# Substitutions in a minibinder against a lactococcin 972 family bacteriocin

The target is a lactococcin 972 family bacteriocin from Lactobacillaceae: MNIKKTAIVLLASTSLGISIGSTINQNTAQAFSWHSSAIPTKLQGYWYATANHHQGVGIYRHYIRYSGEKAAHITKWRYAGNHFYKFHYTHSGGFTILLHYFGPHKITMDSFWHSYFR

The starting design is a three-helix minibinder of 90 residues: SPKAAKAAALKVMLEAMLIAAIKMYENSKKDIKDHPDDKDAELKVMKESEALGKRMSAAEDSNDLALVIEEAPKIAKEFKGTVEAYLKLN

A model of the two together, with the target as the first chain:
Amino acid sequence: MNIKKTAIVLLASTSLGISIGSTINQNTAQAFSWHSSAIPTKLQGYWYATANHHQGVGIYRHYIRYSGEKAAHITKWRYAGNHFYKFHYTHSGGFTILLHYFGPHKITMDSFWHSYFR
Amino acid sequence: SPKAAKAAALKVMLEAMLIAAIKMYENSKKDIKDHPDDKDAELKVMKESEALGKRMSAAEDSNDLALVIEEAPKIAKEFKGTVEAYLKLN
Repeated sequence: MNIKKTAIVLLASTSLGISIGSTINQNTAQAFSWHSSAIPTKLQGYWYATANHHQGVGIYRHYIRYSGEKAAHITKWRYAGNHFYKFHYTHSGGFTILLHYFGPHKITMDSFWHSYFR
Repeated sequence: SPKAAKAAALKVMLEAMLIAAIKMYENSKKDIKDHPDDKDAELKVMKESEALGKRMSAAEDSNDLALVIEEAPKIAKEFKGTVEAYLKLN
């Protein structure tokens, strides 16, 4: 679904409580389950930060590590549609990591403000 | 409980809105470069999408059910305006 259609569907869903979301949820609920398995292979590897090529993020089977920080142990991950992935980790107090996968050479991490490449 | 069920439904909406806000932010950022005549309007949508996205993410991740129930409808109302502005540019 293109971005204009996505925006129109969300407008209809958010402004008046219309049940477009229930139709989408019924058709996609099982596809968006949380998994305790390894993070998908296509996401794994080291990604360099676009803003500073001496920094980056490593994504591995069961952990994510930003340069200069301790590894975040990933307990589960979920596909969230539209090439987005969410990760749950042990230190978090309930926070998650949201990744947008643009393709083999570009992602964004920690919301949408931090671009990474490889 | 009814409160927990309401908060869970609102979190589904918050996640959908957050993904849309991120896509609107990314497209507005690209459009500033490609369409300089609309630069001010695109910049406004980009900045609003970012600010609302931060609020969406915080509310979605919150364990405070009352906060989720209070904040999610406010965010949705504001986001409607930003989406309408975005659609006029595209």

The site comprises target strands and adjoining loops. Binder helix 1 covers a hydrophobic patch of Phe84, Leu98, Phe112 and Trp113, and also reaches Arg78, Lys86, His100 and Phe102. Helix 2 meets the target's Lys86, Phe95, Thr96 and Trp113.

All structures and effects on binding described here come from computation rather than experiment. Each mutant carries one binder substitution and is compared with the template, the best design up to that point.

## 1. Glu60Asp

Glu60, in helix 2, forms a salt bridge with the target's Lys86. Shortening it to aspartate is predicted to be severely damaging, and the starting design remains the template. The mutant cannot be placed reliably on the target. Since the charge is conserved, reach may matter in this particular template.

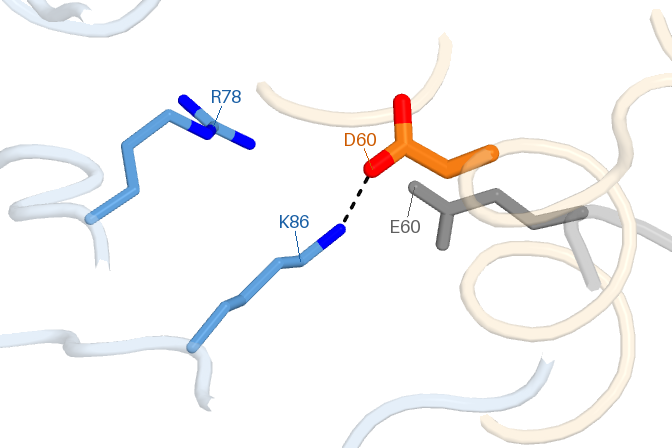
Glu60Asp, with the old side chain in gray, the new one in orange, and target residues Arg78 and Lys86 in blue. These views use one predicted model apiece and draw its polar contacts as dashes; the text follows the consensus of the predictions, so the two can differ.

## 2. Glu26His

In helix 1, Glu26 hydrogen-bonds to the target's His100 and rests against Phe102. The histidine mutant is a poorer predicted binder and is set aside. Its binding geometry is uncertain, but a rigid ring may be unable to reproduce the hydrogen bond of a flexible side chain.

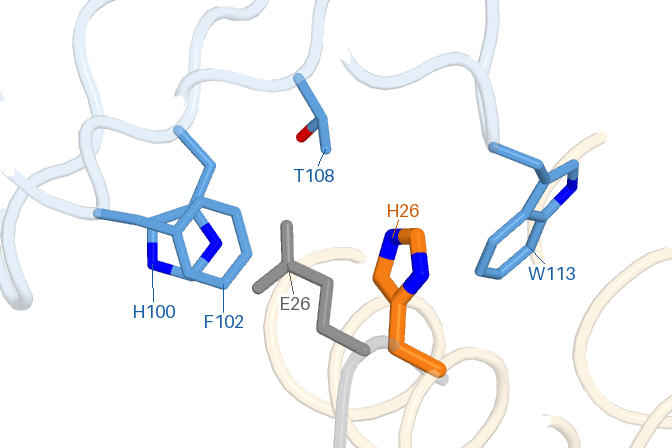
Glu26His with target residues His100, Phe102, Thr108 and Trp113.

## 3. Ala20Val

Ala20, in helix 1, has no persistent partner on the target. With valine, predicted binding is much weaker, so alanine stays. No dependable complex emerges, and contacts do not explain the loss. Valine's added bulk and lower helix propensity are possible causes.

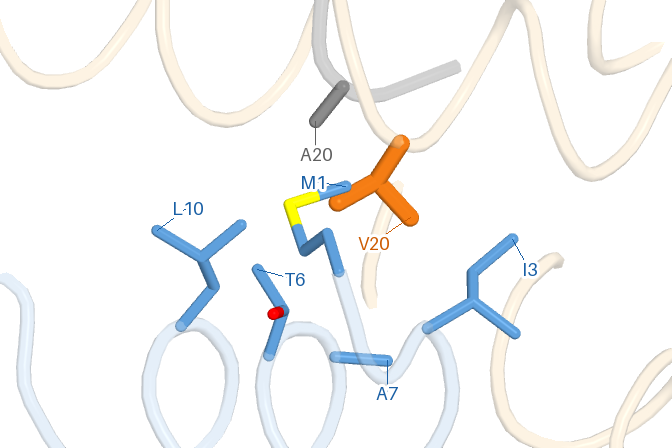
Ala20Val with target residues Met1, Ile3, Thr6, Ala7 and Leu10.

## 4. Glu15Gln

Glu15 of helix 1 forms salt bridges with the target's Arg78 and Lys86. Its neutral counterpart, glutamine, is predicted to impair binding greatly and is not retained. The mutant has no well-defined placement. Because the side chains are similar in size, the negative charge is probably what this basic patch requires.

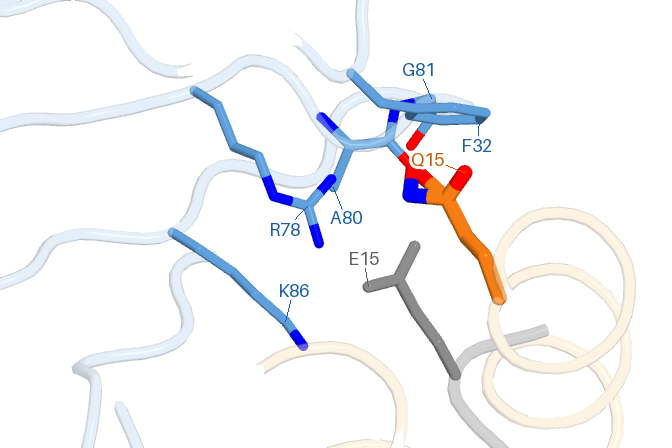
Glu15Gln with target residues including Arg78, Ala80 and Lys86.

## 5. Lys23Leu

Lys23, in helix 1, lies against the target's Phe84. Leucine here is predicted to be advantageous, and the mutant becomes the template. Leu23 keeps the Phe84 contact and adds Ile8, in the target's helical N-terminal region. A nonpolar side chain plausibly suits these neighbours because it has no charge to strip of water.

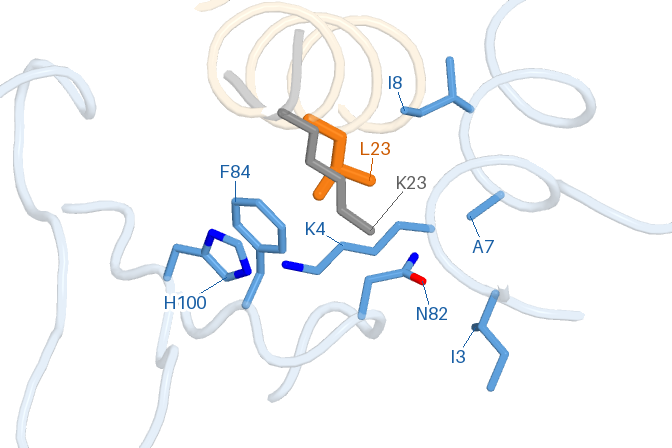
Lys23Leu with target residues including Ile8, Asn82, Phe84 and His100.

## 6. Glu26Gln

Glutamine removes the charge of Glu26, which contacts the target's His100 and Phe102. The substitution is predicted to be tolerated, with no clear gain, so the template keeps glutamate. Gln26 preserves both the hydrogen bond and the packing. Taken with the histidine result, this suggests that shape and hydrogen bonding matter more here than charge.

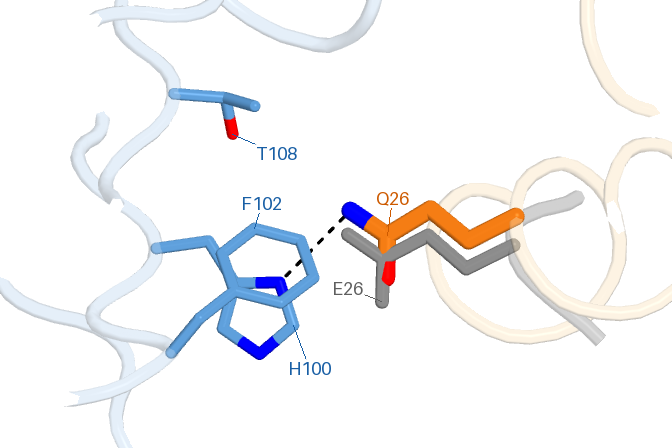
Glu26Gln with target residues His100, Phe102 and Thr108.

## 7. Leu18Tyr

Leu18 projects from helix 1 onto the target's Leu98 and Phe112. The tyrosine mutant is expected to be a far weaker binder and is dropped. Its position on the target is unresolved, but a larger ring with a polar hydroxyl probably fits this hydrophobic space poorly.

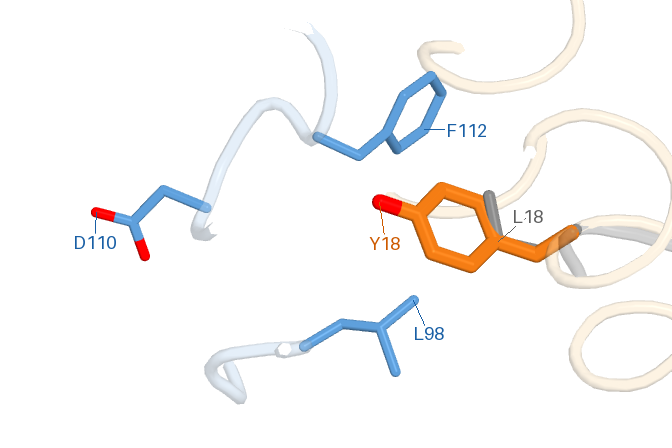
Leu18Tyr, superimposed on the template's pose, with target residues Leu98, Asp110 and Phe112.

## 8. Leu87Ala

Leu87, in helix 3, only grazes the target's Val9. Trimming it to alanine is predicted to improve binding, and Ala87 joins Leu23 in the template. Alanine now sits against Val9, and further contacts appear: binder Ala16, Asn27 and Phe79 meet target Ser15, Ile8 and Leu16, respectively. The smaller side chain may let the target's helical region settle closer along the binder.

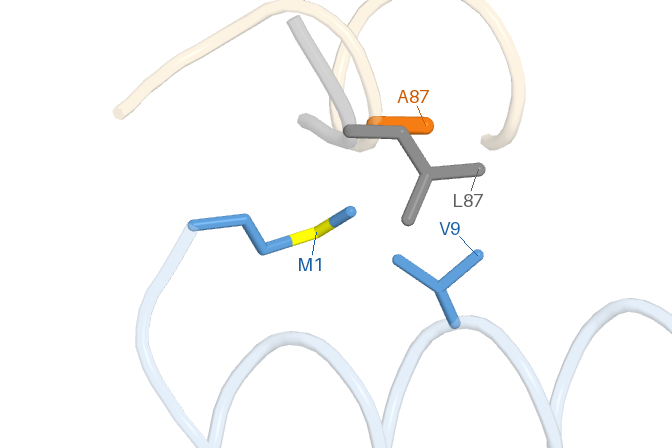
Leu87Ala with target residues Met1 and Val9.

## 9. Asp61Trp

Asp61, in helix 2, touches the target's Gly94 and Phe95 and hydrogen-bonds to the backbone and side chain of Thr96. With tryptophan, predicted binding is about the same, and the template is unchanged. Trp61 retains only the Phe95 contact. Packing by its large ring may offset the lost hydrogen bonds.

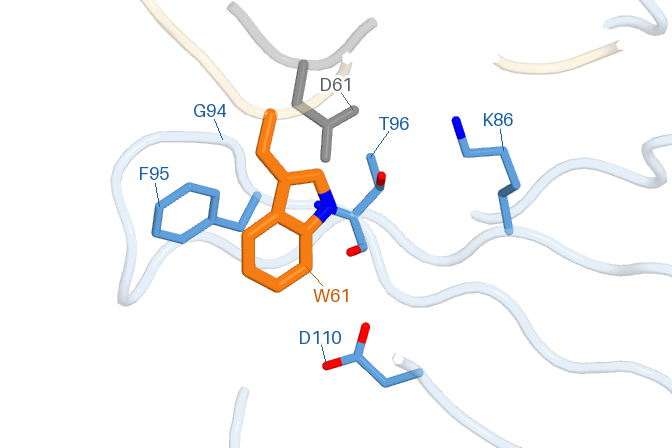
Asp61Trp with target residues including Gly94, Phe95 and Thr96.

## 10. Leu23Glu

Glutamate places a negative charge where Leu23 contacts the target's Ile8 and Phe84. This mutant is a poorer predicted binder, so leucine is kept. Glu23 touches the same residues, which points to the chemistry of the contact. With both lysine and glutamate ranking below leucine, this nonpolar surface appears to disfavor either charge.

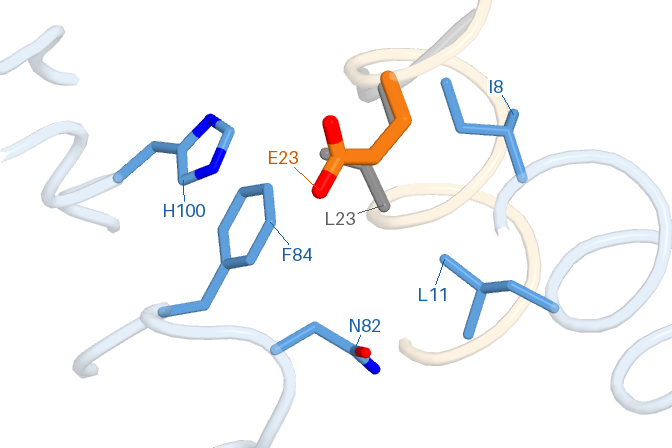
Leu23Glu with target residues including Ile8, Leu11 and Phe84.

## 11. Lys54Leu

Lys54 of helix 2 lies against the target's Trp113. Leucine is predicted to be highly damaging here and is not adopted. Leu54 loses Trp113 and merely brushes the target's Asp110, while binder Lys30 comes near the similarly charged target Lys4. Lysine's long chain and positive charge may suit the tryptophan ring better, and the new repulsion could add to the penalty.

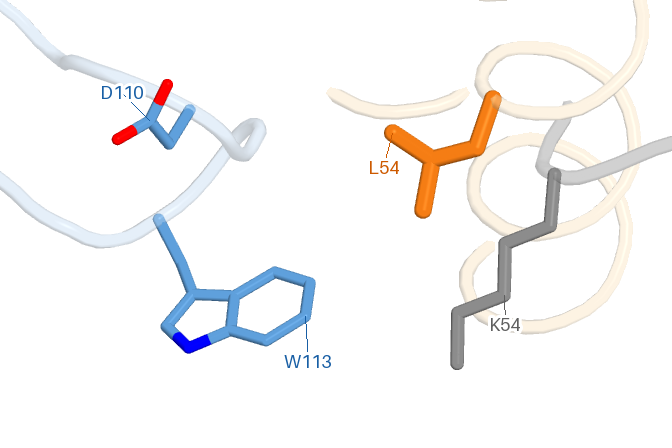
Lys54Leu with target residues Asp110 and Trp113.

## 12. Ile22Asp

Ile22, in helix 1, nestles among the target's Phe84, Leu98 and Phe112. Aspartate makes predicted binding far weaker, and isoleucine remains. No trustworthy arrangement of the complex is found. The likely cost is burying a carboxylate in a hydrophobic patch while giving up nonpolar packing.

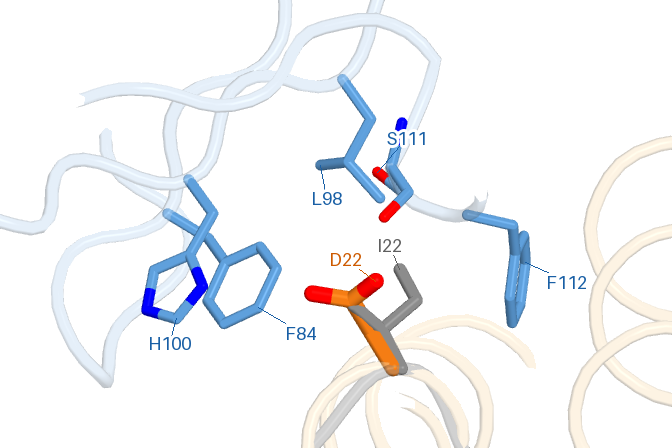
Ile22Asp, superimposed on the template's pose, with target residues including Phe84, Leu98 and Phe112.

## 13. Gly53Trp

Gly53, in helix 2, makes only marginal contact with the target's Phe112. The tryptophan mutant is expected to be a much weaker binder and is discarded. Its contacts cannot be assigned with confidence. Glycine may mark a close approach to the target that leaves no room for an indole ring.

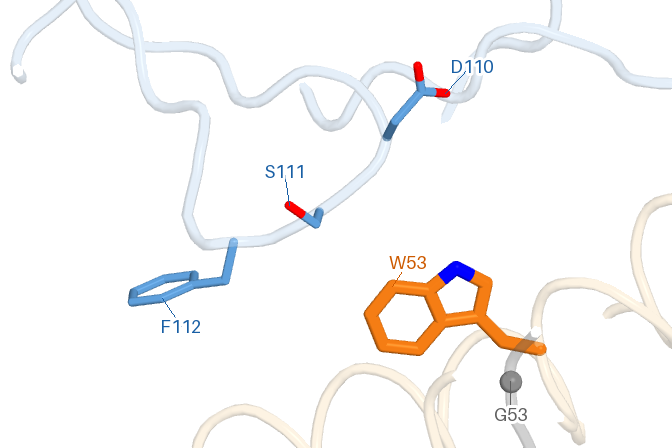
Gly53Trp with target residues Asp110, Ser111 and Phe112.

## 14. Ser57Lys

Ser57, also in helix 2, makes no consistent contact with the target. With lysine, predicted binding is much stronger, and this mutant becomes the template. Lys57 hydrogen-bonds to the backbone and side chain of the target's Thr96, although binder Asp61 loses its contact with Gly94. Lysine probably spans a gap that serine is too short to cross.

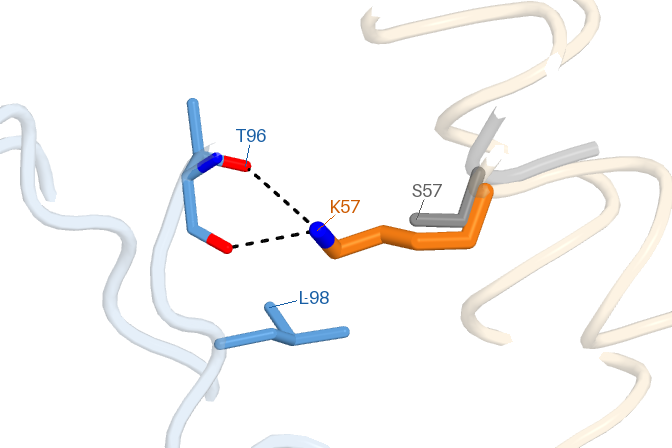
Ser57Lys with target residues Thr96 and Leu98.

## 15. Ile22Tyr

In the current template, Ile22 contacts the target's Phe84 and Phe112. Tyrosine is predicted to impair binding and is not carried forward. Tyr22 keeps these partners, adds target His100 and hydrogen-bonds to Thr108. However, binder Glu50 loses contact with Phe112, and Lys57 loses its hydrogen bond to the Thr96 side chain. The larger ring may displace helix 2 from the target enough to outweigh the local gains.

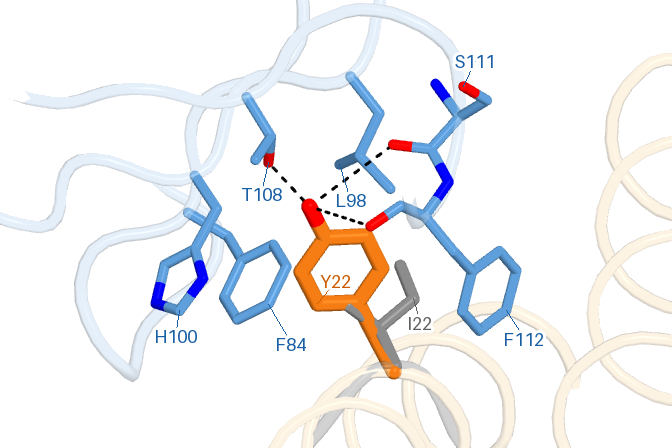
Ile22Tyr with target residues including Phe84, His100, Thr108 and Phe112.

## 16. Glu60Asp

Glu60, still paired with the target's Lys86, is again shortened to aspartate, now alongside Leu23, Lys57 and Ala87. This time the substitution is predicted to be tolerated, though without advantage, so glutamate stays. Asp60 maintains the salt bridge. The contrast with the first mutant suggests that an interface better supported elsewhere can accommodate the shorter side chain, although no single intervening substitution can be credited.

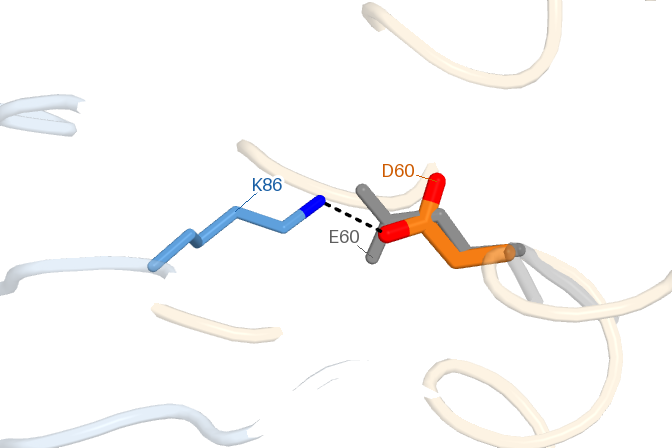
Glu60Asp with target residue Lys86.

## The resulting design

The best design is mutant 14, which combines Lys23Leu, Ser57Lys and Leu87Ala and is a far better predicted binder than the starting design. Its sequence is: SPKAAKAAALKVMLEAMLIAAILMYENSKKDIKDHPDDKDAELKVMKESEALGKRMKAAEDSNDLALVIEEAPKIAKEFKGTVEAYAKLN

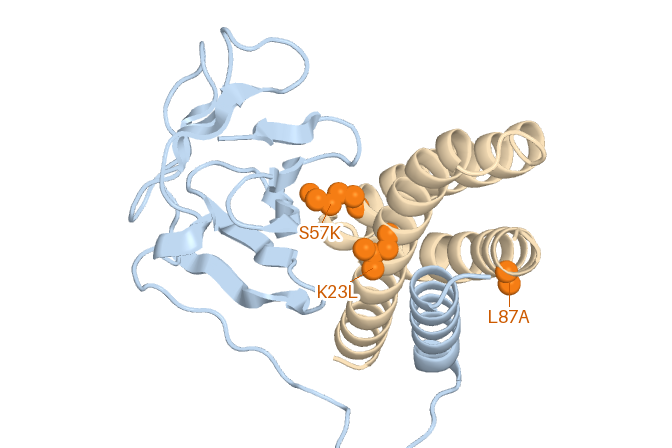
The final complex, with the target in pale blue, the binder in pale orange, and the side chains of Leu23, Lys57 and Ala87 as orange spheres.

## What the target favors in a binder

The predictions favor a hydrophobic centre on helix 1. Binder Leu18, Ile19, Ile22 and Leu23 cover the target's Phe84, Leu98 and Phe112, while Tyr25 extends the patch to Trp113. Medium-sized aliphatic side chains fare best among those tried at positions 18, 22 and 23.

Around this centre, they favor a negative charge at binder position 15, facing Arg78 and Lys86, and glutamate or glutamine at 26, facing His100. Lysine is preferred at 54, against Trp113, and at 57, reaching Thr96. Glutamate is the safer acid at 60, since the effect of aspartate depends on the template, whereas position 61 accepts either aspartate or tryptophan.

Small residues appear to suit close approaches to the target's helical region: in the final complex, binder Ala20 meets Leu11 and Ala12, and Ala87 meets Val9. The predictions argue against added bulk at these positions or at Gly53, against tyrosine at 18 or 22, and against charge at 22 or 23, where the binder meets the target's nonpolar surface.